The target is a type II toxin-antitoxin system HicB family antitoxin from Alphaproteobacteria, or possibly one domain of it.

Target sequence: MRETHYVYPAIFKRDSAGRIFVAFPDLPEALTDGATEAEAMSEAADCLSEALMNRILHDEAVPYPSAIGRRHRAVAPDPTVALKAALHRVAAERHVTAAEMARRLDIDHKDARRLLDPRHKSKLPRLAAALDALGCGVSVVVAERA

Starting minibinder sequence: ERERERERERGLQLFIPRRPDKSPVELLKEIIEIFKEVHPDFYERNKDELEEIAKTGNFPPYFLFR

All structures and effects on binding described here were computed, not measured, and are at best reasonable guesses.

The first variant made the binder changes D21F/R66W. D21, in a loop, only grazed target A17, while R66, at the C-terminus, formed salt bridges with target E43 and E50, hydrogen-bonded to T32 and lay against C47. Predicted affinity fell sharply, and no reliable binding pose emerged. A bulky, uncharged tryptophan may suit that acidic patch poorly, although D21F could share the blame.

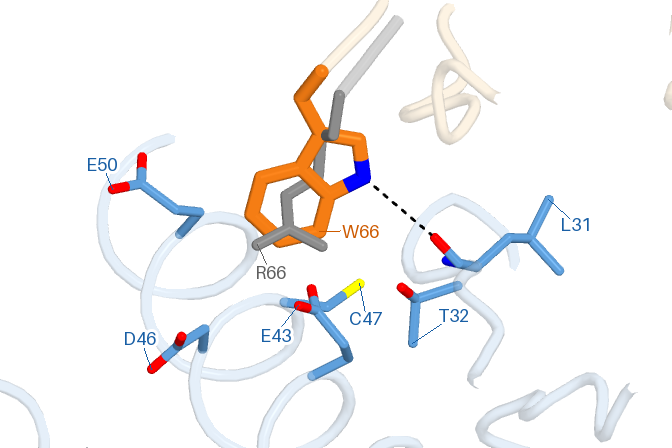
R66W near target T32, E43, C47 and E50, with the old side chain in gray, the new one in orange and target residues in blue. Dashes in these pictures mark polar contacts in a single prediction; the text counts only contacts that most of the models share.

R19K altered a binder loop arginine that paired with target D15 and D33 and rested against the target's own R19, despite their like charges. The variant was predicted to bind far worse and could not be placed with confidence. Since lysine keeps the charge, the site probably depends on arginine's flat guanidinium group, which can span carboxylates and stack on another arginine.

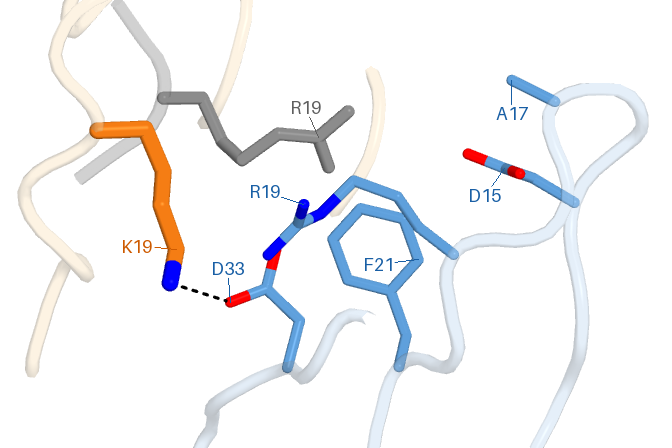
R19K beside target D15, R19 and D33.

R19H/R66Y replaced both of these binder arginines, the one linking target D15 and D33 and the one linking E43 and E50. The predicted effect was strongly negative, leaving the pose uncertain. Neither ring offers arginine's reach or dependable positive charge, so either change could have been responsible.

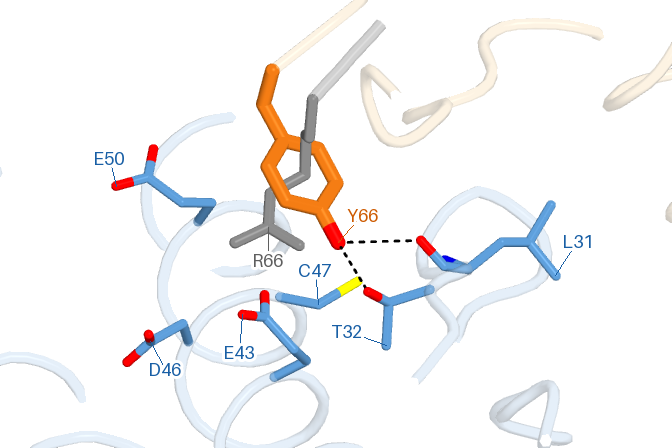
R66Y among target T32, E43, C47 and E50.

R10K/P17L/I31Y/E37L ranged across the binder. R10, in a loop, formed salt bridges with target E29 and E60, and P17, in the first strand, nestled among F21, L31, T32 and D33. In the binder's second helix, I31 touched target L31 and E37 paired with target K13. Predicted binding was weaker, with no dependable pose. Larger side chains at 17 and 31 may have crowded the interface, and leucine at 37 could not keep the salt bridge, but these effects cannot be separated.

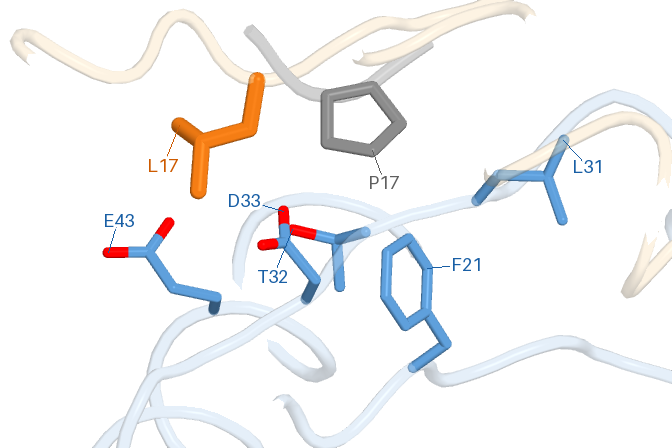
P17L against target F21, L31, T32 and D33.

R66E reversed the charge of the binder residue that paired with target E43 and E50. Predicted affinity fell. The glutamate sat close to E50 and kept none of arginine's interactions, so repulsion and lost salt bridges are the likely causes. Elsewhere, binder I31 reached target F21, while binder L27 and E37 stopped packing on F21 and K13, respectively.

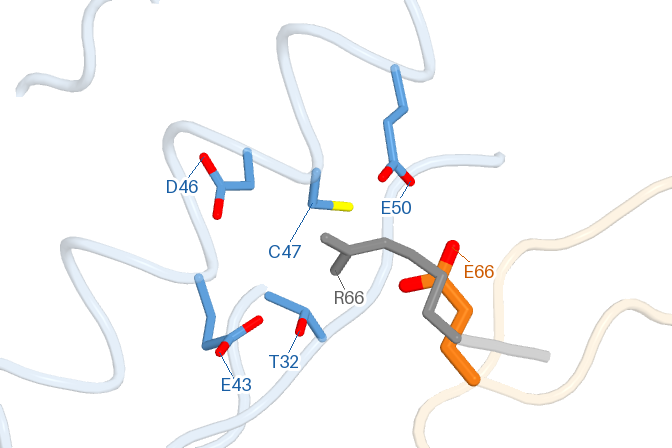
R66E near target T32, E43 and E50.

F35M/H39S changed the binder's second helix and the loop after it. F35 lay against target L31, while H39 touched P25 and P28 and hydrogen-bonded to the backbone of F24 and P25. The pair was predicted to boost binding, and this variant became the working design. M35 only brushed target P28 and L31, S39 retained contact with P28, and binder R10 gained contact with target H58. The mostly thinner contacts do not explain the gain, though a small serine might let the loop settle more easily.

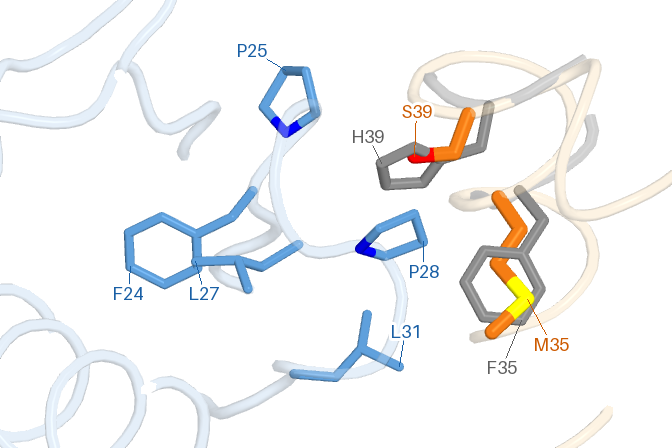
H39S and F35M beside target F24, P25, P28 and L31.

F15Y/R19Q was then tried on the working design. Binder F15, in the first strand, made backbone hydrogen bonds with target E29 and L31 and touched A30, E50, A51 and N54, while binder R19 still bridged D15 and D33. The variant was predicted to bind worse. Y15 hydrogen-bonded to the backbone of target E50 and A51 but lost the backbone link to L31. Q19 hydrogen-bonded to D33, leaving binder K22 to pair with D15, and binder P17 slipped off target F21. Looser strand pairing and the loss of arginine are both plausible causes.

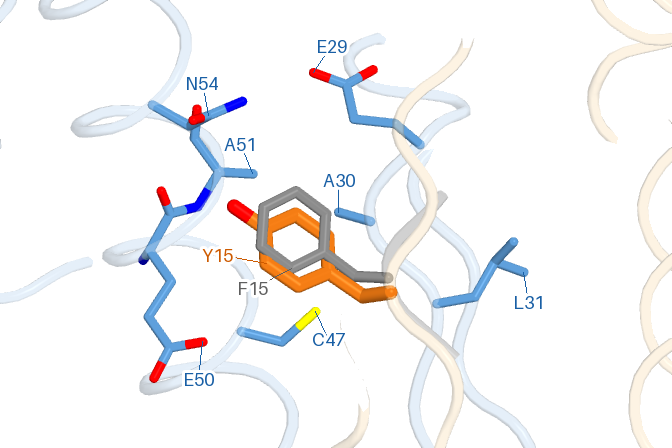
F15Y among target E29, L31, E50, A51 and N54.

In V25K/V38E/F63I/R66H, binder V25 and F63 had no persistent target contact. V38, in the second helix, rested on target I11, A23 and P25, and R66 paired with E43 and E50. Predicted affinity rose, and all these changes were carried into the working design. E38 stayed against I11 and added a salt bridge with target R71. H66 gave up the acidic partners to lie on T32 and hydrogen-bond to the backbone of target L31. K25 and I63 made no lasting contact, but binder E3 now paired with target R89, and binder R6 touched A61. The new polar contacts may have helped, though no single change can be credited. Arginine was evidently dispensable at 66 in this setting.

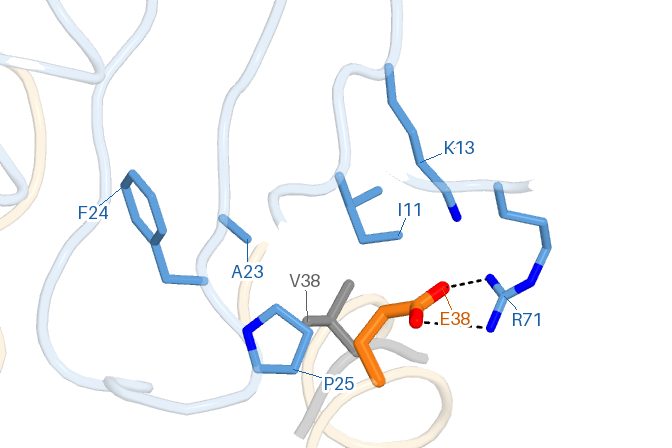
V38E near target I11, A23, P25 and R71.

P17F/E37K/E38P/F42Y followed. Binder P17 sat among target F21, L31, T32 and D33, E37 paired with K13 and R71, E38 touched I11 and paired with R71, and F42, in the third helix, lay on P28. Predicted binding was much weaker, and no trustworthy pose was found. Lysine would face positive charges, proline could distort the helix, and phenylalanine might overfill the space at 17.

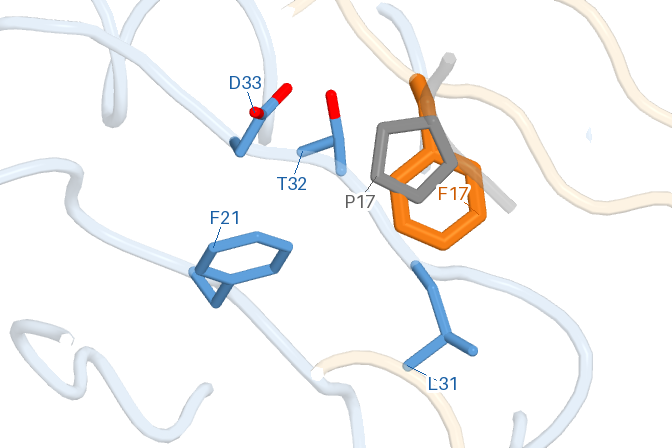
P17F against target F21, L31, T32 and D33.

R10E/F42R changed the binder arginine that paired with target E29 and E60 and the phenylalanine that covered target P28. This was predicted to diminish binding greatly, and the pose was unresolved. Glutamate at 10 would probably repel the former partners, while arginine at 42 would put a charge where nonpolar rings had met.

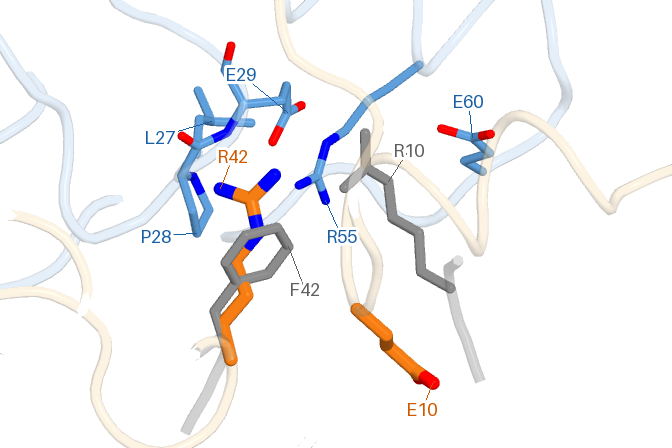
R10E and F42R, overlaid on the earlier design's pose, near target P28, E29, R55 and E60.

R10Q/E37L/E38D/S39D involved binder R10, paired with target E29 and E60; E37 and E38, both paired with target R71; and S39, beside target P28. Predicted affinity dropped steeply, with no convincing placement of the binder. Neutral residues at 10 and 37 cannot form salt bridges, and the shorter aspartate at 38 may not reach its partner, so several losses could have combined.

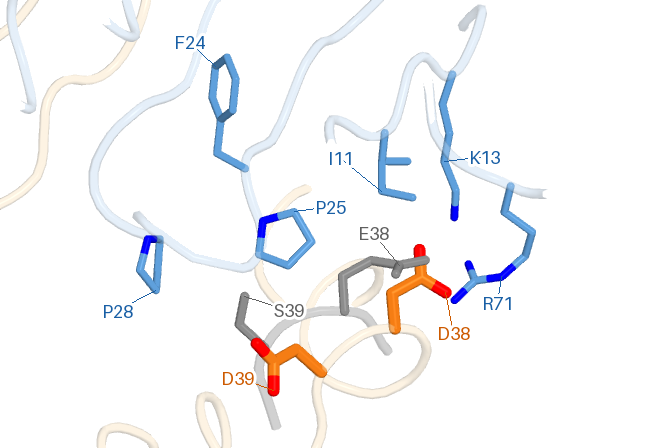
E38D and S39D, overlaid on the earlier design's pose, near target I11, P28 and R71.

L14M/F15Y/E37R/E38D altered the binder's first strand and second helix. L14 skimmed target P28, E29 and L31, F15 was linked to the backbone of E29 and L31, and the glutamates faced target K13 and R71. The variant was predicted to bind far worse, and its pose was indeterminate. Arginine at 37 would confront that basic patch, and tyrosine at 15 may again have disturbed the strand.

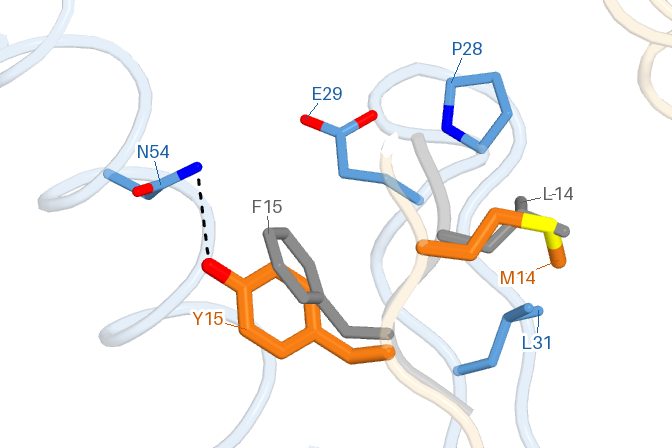
F15Y and L14M beside target P28, E29, L31 and N54.

R10K/F15Q changed the binder's partner for target E29 and E60, along with the strand residue whose ring lay on E29 and N54. The predicted effect was large and negative, and no firm pose resulted. Glutamine lacks phenylalanine's broad nonpolar face, and lysine may span carboxylates less well than arginine. Neither position was tested alone.

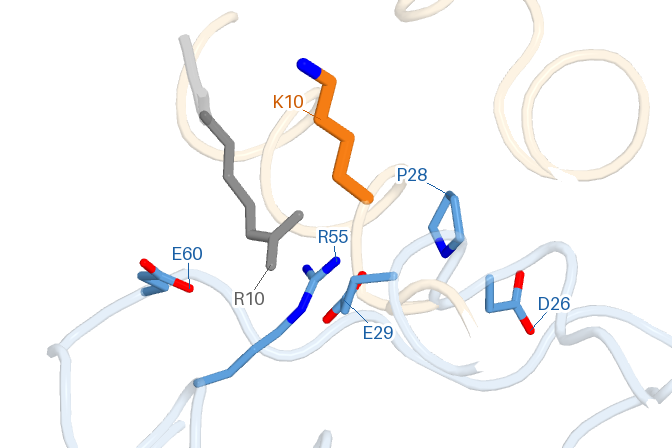
R10K, overlaid on the earlier design's pose, near target E29, R55 and E60.

In R2Q/Q13L, binder R2 had no regular target contact, whereas Q13, just before the first strand, hydrogen-bonded to target N54. Predicted binding was much weaker. Q2 remained uninvolved, and L13 only glanced off target E29 and N54. Binder E3 and R6 also lost their contacts with target R89 and A61, though binder L14 and H66 gained packing on E29 and C47. The missing hydrogen bond may have contributed, but local contacts hardly explain so large a drop.

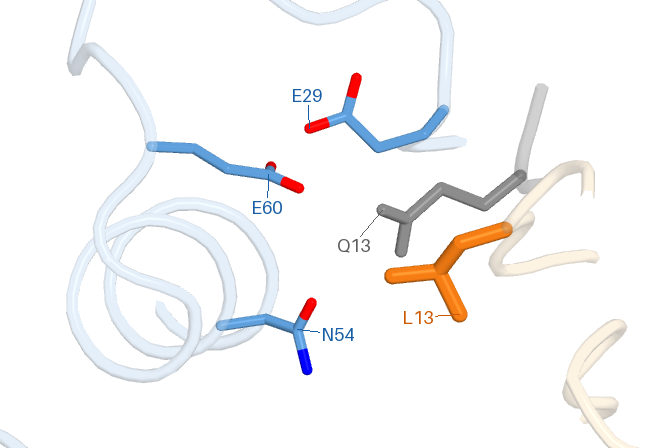
Q13L beside target E29, N54 and E60.

E38R reversed the charge of the binder glutamate that lay on target I11 and paired with R71. Predicted affinity fell sharply, and the binder had no well-defined pose. Valine had been tolerated here, so a negative charge is not essential. More likely, a long positive side chain is unwelcome so near target K13 and R71.

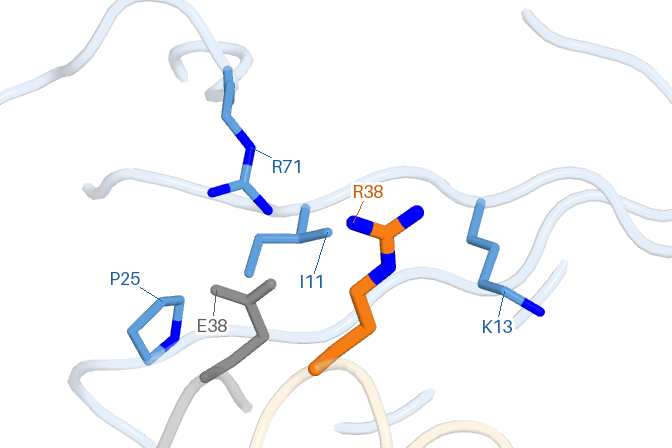
E38R near target I11, K13 and R71.

M35F restored the original residue in the binder's second helix, where methionine made only faint contact with target P28. It was predicted to bind better and became the working design. F35 packed on both P28 and L31 of the target, although binder R6, R10 and I16 lost packing on A61, E29 and L31, respectively. The rigid ring probably fills this nonpolar patch better than methionine. This also suggests that H39S drove the earlier gain from F35M/H39S, though serine was never tested alone.

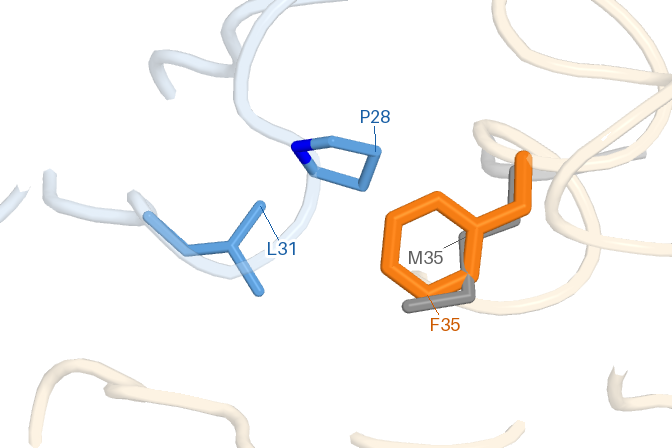
M35F against target P28 and L31.

That variant was the best overall. It differed from the start by V25K/V38E/H39S/F63I/R66H, had a confidently modelled interface and was predicted to bind far better.

Final sequence: ERERERERERGLQLFIPRRPDKSPKELLKEIIEIFKEESPDFYERNKDELEEIAKTGNFPPYILFH

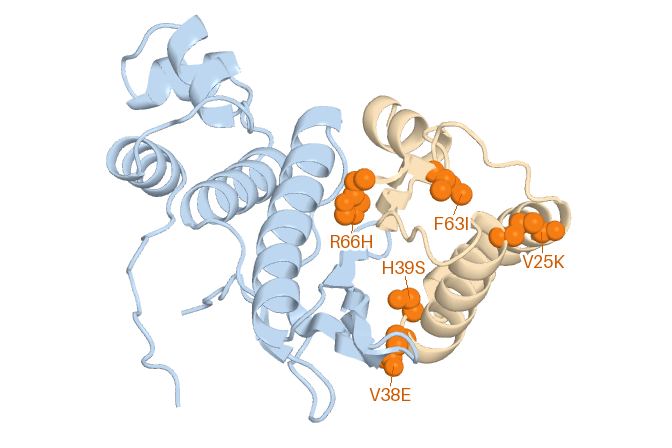
The final complex, with the target in pale blue, the binder in pale orange and side chains that differ from the start as orange spheres.

For this target, the predictions favor a nonpolar center with matched charges around it. Binder F15 pairs with the backbone of target E29 and L31, compact P17 fits among F21, L31, T32 and D33, and binder I31, I34, F35 and F42 cover the surface formed by target F21, L31 and P28. Among these preferences, only phenylalanine over methionine at 35 was tested in isolation.

Around that center, the predictions favor arginine at binder position 19, facing target D15 and D33, where even lysine was costly. On evidence from combined changes, they also favor arginine at 10 near target E60, glutamates at 37 and 38 toward target K13 and R71, glutamine at 13, serine at 39, and histidine at 66 beside target T32. They weigh most clearly against a positive charge at 38 or a negative one at 66, and more tentatively against removing the charge at 10, placing a positive one at 37, replacing F15, enlarging P17, or putting tryptophan or tyrosine at 66.